The binder covered a patch of helices and neighbouring strands on a putative quinol monooxygenase from Plasticicumulans sp., a surface where charged side chains lay among hydrophobic ones. Structures were predicted, and every effect described here came from a computed assessment of the interface, with nothing measured.

The target sequence was: MLTVIARIEARPEFAACLKQAMLALLAPTRAEPGCLAYELLESSDDPALIFFHERWADRDALEAHWQSAHLLAYRDATKGWIDRRELTVLRPVEP

The starting binder was this nanobody: QVQLQESGGGLVQAGGSLRLSCAASEHSDSIITTGWFRQAPGKEREFVAAIEVFGGDTYYADSVKGRFTISRDNAKRTQYLQMSSLKPEDTAVYYCAAGEHLSTRPTPEQYAYWGQGTQVTVSS

Structure prediction before any mutation:
Amino acid sequence: MLTVIARIEARPEFAACLKQAMLALLAPTRAEPGCLAYELLESSDDPALIFFHERWADRDALEAHWQSAHLLAYRDATKGWIDRRELTVLRPVEP
Amino acid sequence: QVQLQESGGGLVQAGGSLRLSCAASEHSDSIITTGWFRQAPGKEREFVAAIEVFGGDTYYADSVKGRFTISRDNAKRTQYLQMSSLKPEDTAVYYCAAGEHLSTRPTPEQYAYWGQGTQVTVSS
């Protein structure tokens, strides 16, 4: 099981339209095999600071997501609206 | 354990080209980005180029844009740095890196796996 945290800093003038494009990802992503959770979150103070919090069954599911048509189309449409994107793949700490 | 091995460094005249390679010893589920950093004597290690393991998006330091190209062969777990129009300022030890933290503005602290480095020397 893998957790993904993505932190996206939008160009402020595009924050609203970026969030609309991000909302459109939710349903098709949640329908993907191996998607266990897919949440869109925003900073309580900065409307241009947006997060995805994701859980995936395994690496194969996550790789299929990264190659999916809906994600690739989203990234292509929105890359000019983003100042900075950070993404980290995580797993539970084991005893 | 993932180990990274660079090759392809050497001495080249200004205006010349080199191609660096870096192979990973094994697959790791945590590797989502790979890249190249360099360190000149007396300076901090600096970002050169990075590539997303899947999707293939690339990122470059401003100092190398248009001259360097990063690529990756996922089947071989190998990344390449094609360096063209080399300048004396490009002289450095070049390190390949891999990690679980993808950034559009990579820093060395974000990478968990590092090669031993390969020397690139560009003569005037």

Residues were numbered sequentially along each chain, without an antibody numbering scheme. Each step mutated the parent, meaning the best binder up to that point.

The first step, R to H at position 105 in CDR3, was expected to help. The arginine had hydrogen-bonded to the backbone of target D83 and lain against target R84, and histidine kept only the contact with R84. Removing a positive charge from beside an arginine may have outweighed the lost bond. This variant became the parent.

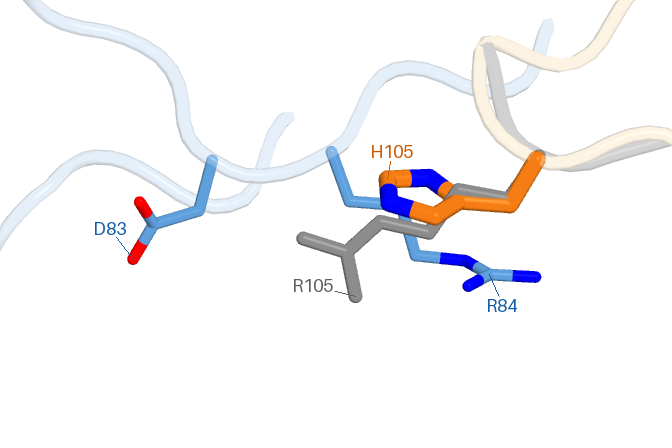
R to H at position 105 near target D83 and R84, with the old side chain gray, the new one orange and target residues blue. In every panel, a dashed line is a polar contact in that particular model; the text goes by what most predictions agree on, which may be fewer bonds.

Next, H to K at position 101 in CDR3 underperformed in silico. Lysine formed a salt bridge with target E86 and rested against target T88, but histidine's hydrogen bonds to both disappeared, as did the one from binder S103 to E86. The charge pair apparently did not repay those losses here, and the parent stayed.

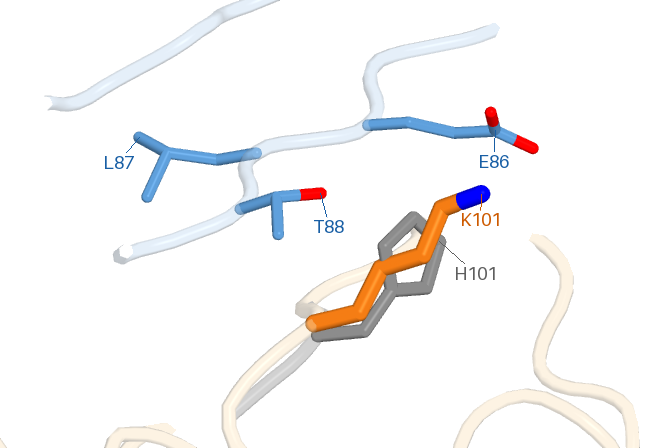
H to K at position 101, with target E86, L87 and T88.

Combining S to Q at position 28 in CDR1 with T to R at position 104 in CDR3 was expected to hurt badly. Position 28 gave up only a faint contact with target R59. Binder T104, however, had paired backbone to backbone with target R85, as adjacent strands do. Arginine paired with target D83 instead, forming a salt bridge there but also approaching the like-charged target R11. The pose shifted and CDR1 rearranged its hold on R59. Disturbed strand pairing was a plausible cause, though neither mutation was tried alone, and both were dropped.

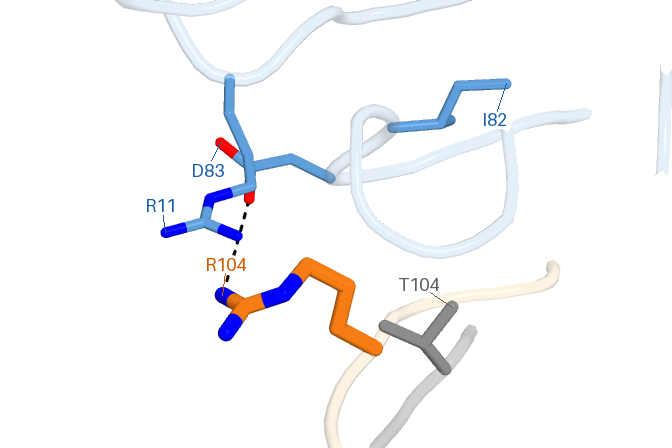
T to R at position 104, the old binder overlaid on the new pose, with target R11, I82 and D83.

G to I at position 55 in CDR2 made little difference in silico. Glycine had made no lasting contact, whereas isoleucine reached target W66. The added hydrophobic contact brought no evident gain, so the parent was retained.

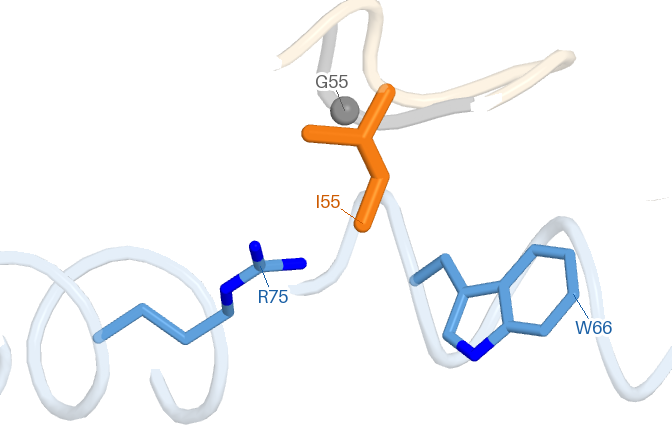
G to I at position 55, with target W66 and R75.

H to K at position 101, together with L to I at position 102, outperformed the parent in silico. Lysine again bridged to target E86. Isoleucine preserved leucine's backbone pairing with target L87 and also packed against that residue. Binder E100 exchanged its backbone bond to target V89 for packing there and a salt bridge with target R59, while CDR1 lost some contact with both. Since the lysine alone had been unfavorable, isoleucine evidently made the difference, perhaps because its beta-branched side chain suits a strand. Both mutations were carried forward.

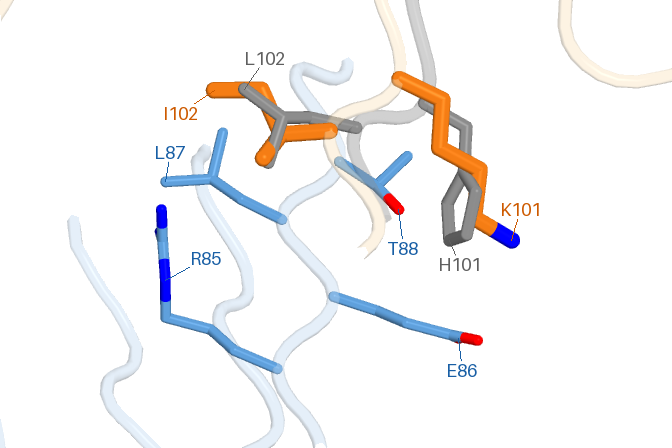
H to K at position 101 and L to I at position 102, with target R85, E86, L87 and T88.

With I to L at position 31 in CDR1 and G to I at position 55, the binder underperformed by a wide margin. Binder L31 gained a backbone hydrogen bond to target R59, and binder I55 lay against target W66 and R75. Meanwhile binder E100 lost its salt bridge to R59 and returned to its earlier backbone bond. That reversal may have contributed, but the contacts did not explain so large a fall. The pair was discarded.

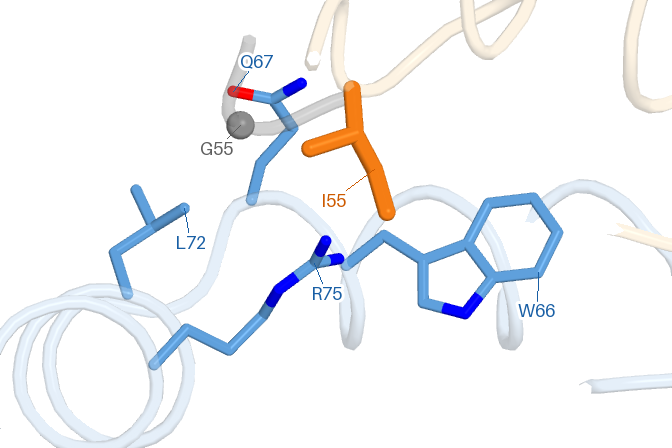
G to I at position 55, with target W66, Q67, L72 and R75.

D to E at position 57 in CDR2 was expected to be roughly neutral. The longer acid still touched target R75 but no longer formed a salt bridge with it, suggesting that this particular bridge was dispensable. The parent kept its aspartate.

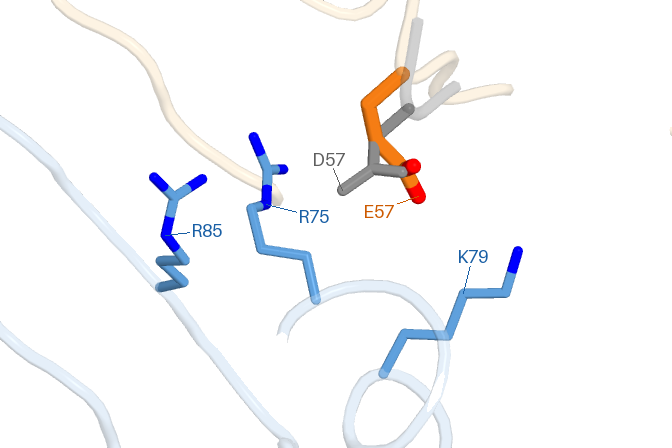
D to E at position 57, with target R75, K79 and R85.

Changing E to Q at position 52 in CDR2 and S to Y at position 103 in CDR3 was expected to hurt severely. Binder E52 had formed salt bridges with target R75 and R85, while binder S103 had only grazed the target strand from R84 to E86. The variant could not be placed with confidence, so its contacts were unknown. Lost charge or added bulk could have been responsible, and neither mutation was kept.

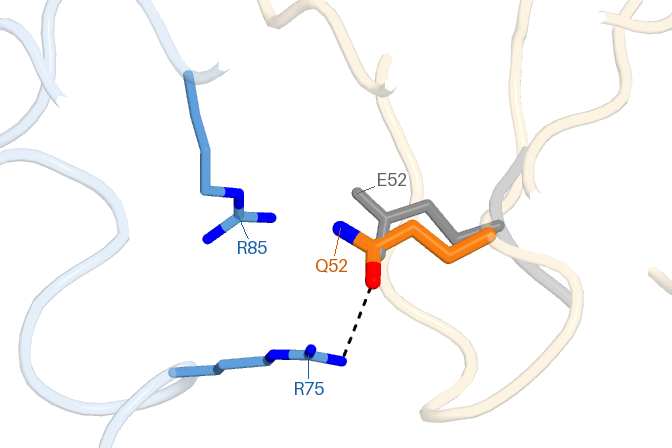
E to Q at position 52, with target R75 and R85.

T to Q at position 33 in CDR1, paired with G to I at position 55, was expected to help. Neither residue at position 33 made a stable contact with the target. Binder I55 now settled against target L72 and R75, where a hydrophobic group could cover the leucine and the arginine's aliphatic stem. Because I55 had not helped in other settings, its benefit, if any, seemed to depend on context, and glutamine may have acted indirectly. The double mutant became the parent.

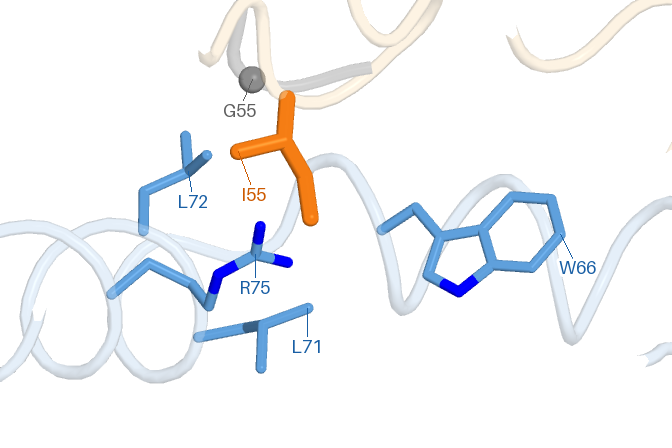
G to I at position 55, with target W66, L71, L72 and R75.

F to D at position 54 with I to V at position 55, both in CDR2, underperformed in silico. Phenylalanine had spread across target E63, W66 and Q67. Aspartate still touched W66 and gained a backbone hydrogen bond to Q67, but brought a negative charge near E63. The shorter valine merely brushed target L72 and R75. Repulsion and thinner packing probably both counted against this pair, which was set aside.

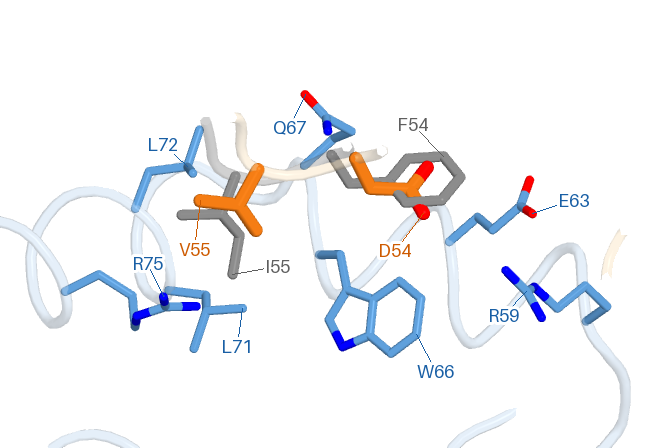
F to D at position 54 and I to V at position 55, with target R59, E63, W66, Q67, L71, L72 and R75.

The step from D to W at position 57 and K to T at position 101 was expected to hurt. Tryptophan lay across target R75, D76 and K79, and threonine still touched target E86, but the salt bridges at both positions were gone. Binder I102 also lost its packing against target L87. The broad aromatic contact seemingly could not compensate, and the parent remained.

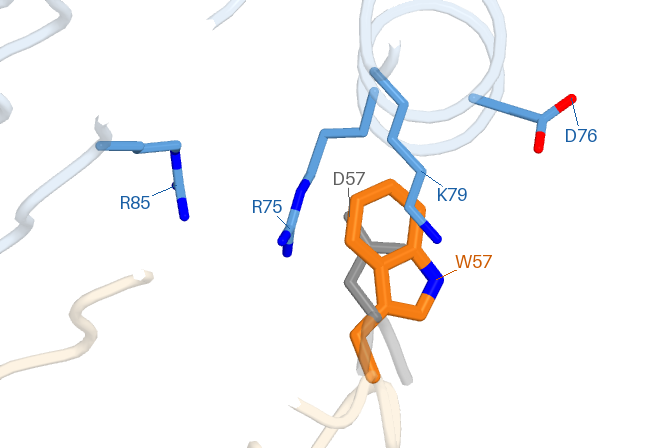
D to W at position 57, with target R75, D76, K79 and R85.

E to P at position 52 plus S to L at position 103 underperformed sharply in silico. Leucine packed against target E86, but proline offered nothing in place of the salt bridges to target R75 and R85. As in the earlier step at these positions, removing the acid coincided with enlarging the serine, so the two effects could not be separated. Both mutations were rejected.

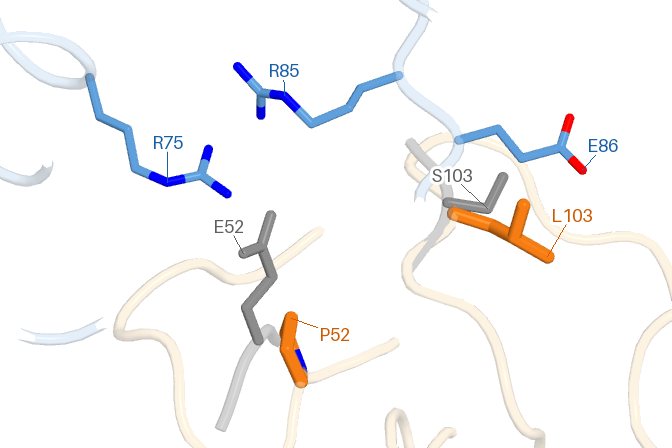
E to P at position 52 and S to L at position 103, with target R75, R85 and E86.

D to I at position 57 alongside K to L at position 101 was expected to hurt greatly. Isoleucine leaned on target R75, while leucine left target E86 and scarcely reached target L87. Hydrophobic groups had replaced the partners of charged target residues, a likely reason for the fall. The parent was unchanged.

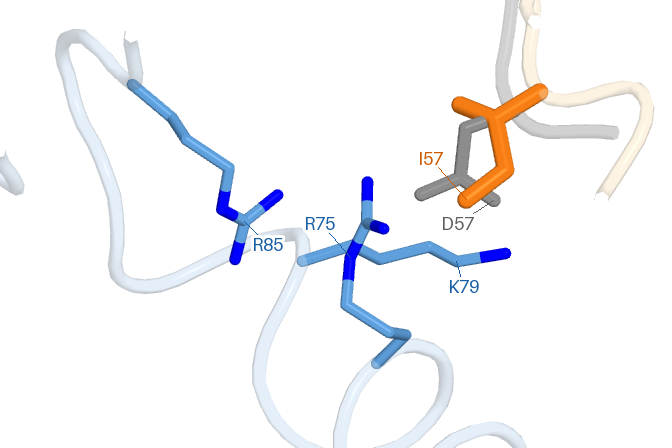
D to I at position 57, with target R75, K79 and R85.

Mutating E to R at position 109 in CDR3 left in silico performance about level. Neither side chain engaged the target, which probably explained why a full charge reversal mattered so little. It was not adopted.

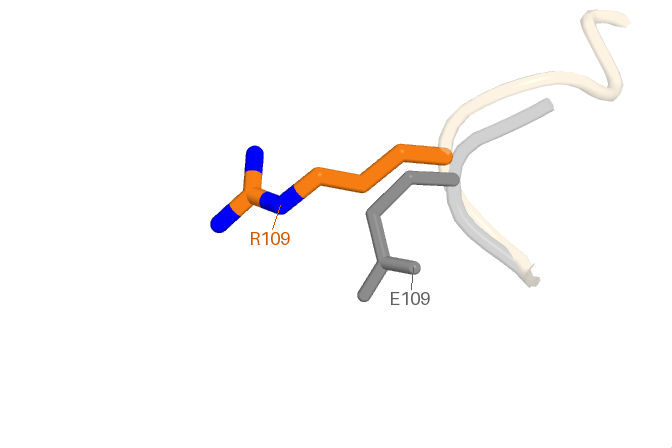
E to R at position 109, with no target residue near enough to draw.

A variant with D to N at position 29 in CDR1 and K to P at position 101 underperformed in silico. Asparagine kept the backbone bond to target R59 and removed a like-charge approach to target E63, but stopped packing against R59. Proline could not bridge to target E86. Those losses apparently outweighed the relief, even with a new salt bridge from binder D57 to target K79, so the parent stood.

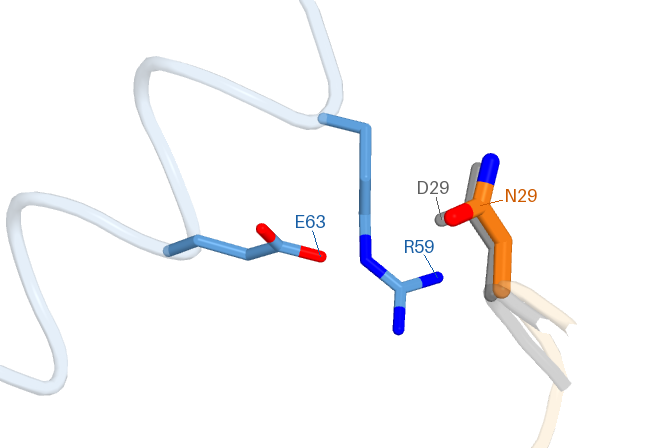
D to N at position 29, with target R59 and E63.

D to N at position 57 with K to R at position 101 was expected to hurt. Asparagine hardly reached target R75, and arginine, although positive, only skimmed target E86, L87 and T88. Binder S103 and Q110 gained hydrogen bonds to E86, but neither mutated position retained its salt bridge. Geometry seemed to matter as well as charge, and the pair was dropped.

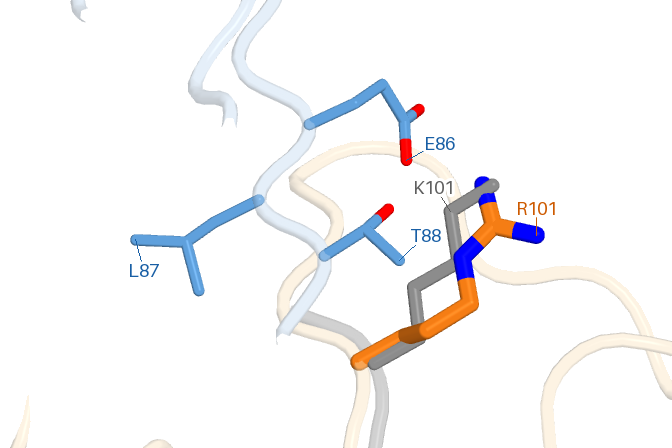
K to R at position 101, with target E86, L87 and T88.

The best design overall carried T to Q at position 33, G to I at position 55, H to K at position 101, L to I at position 102 and R to H at position 105. It far outperformed the starting nanobody in silico, with a confidently predicted interface.

Its sequence was: QVQLQESGGGLVQAGGSLRLSCAASEHSDSIIQTGWFRQAPGKEREFVAAIEVFIGDTYYADSVKGRFTISRDNAKRTQYLQMSSLKPEDTAVYYCAAGEKISTHPTPEQYAYWGQGTQVTVSS

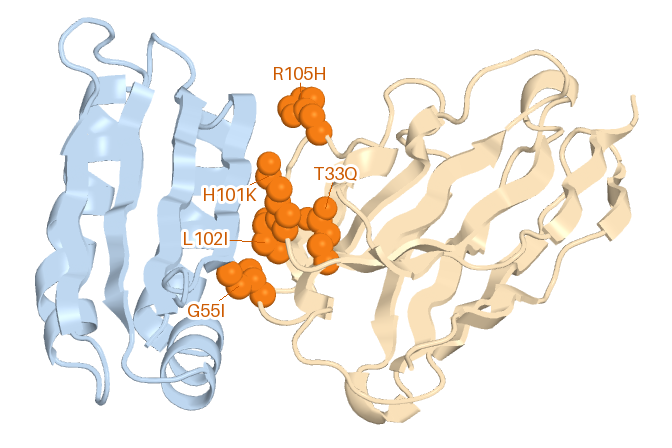
The final complex, with the target pale blue, the binder pale orange and side chains that differ from the start as orange spheres.

Along the target strand, the predictions favored backbone pairing from binder I102 and T104 to target L87 and R85, with histidine in place of arginine beside target R84. Binder K101 suited target E86 once I102 accompanied it. On the helices, they favored hydrophobic cover, with binder I32 and F54 on target W66 and, alongside Q33, binder I55 on target L72. Acids faced the target's arginines: binder E52 met R75 and R85, E100 met R59, and position 57 accepted either acid near R75.

The changes to avoid, mostly inferred from paired mutations, were removing the acid at position 52 while enlarging position 103, placing arginine at position 104 or leucine at position 31, and trading the ring at position 54 for an acid beside target E63. The predictions also disfavored replacing the charged residues at positions 57 and 101 together, especially with aliphatic side chains.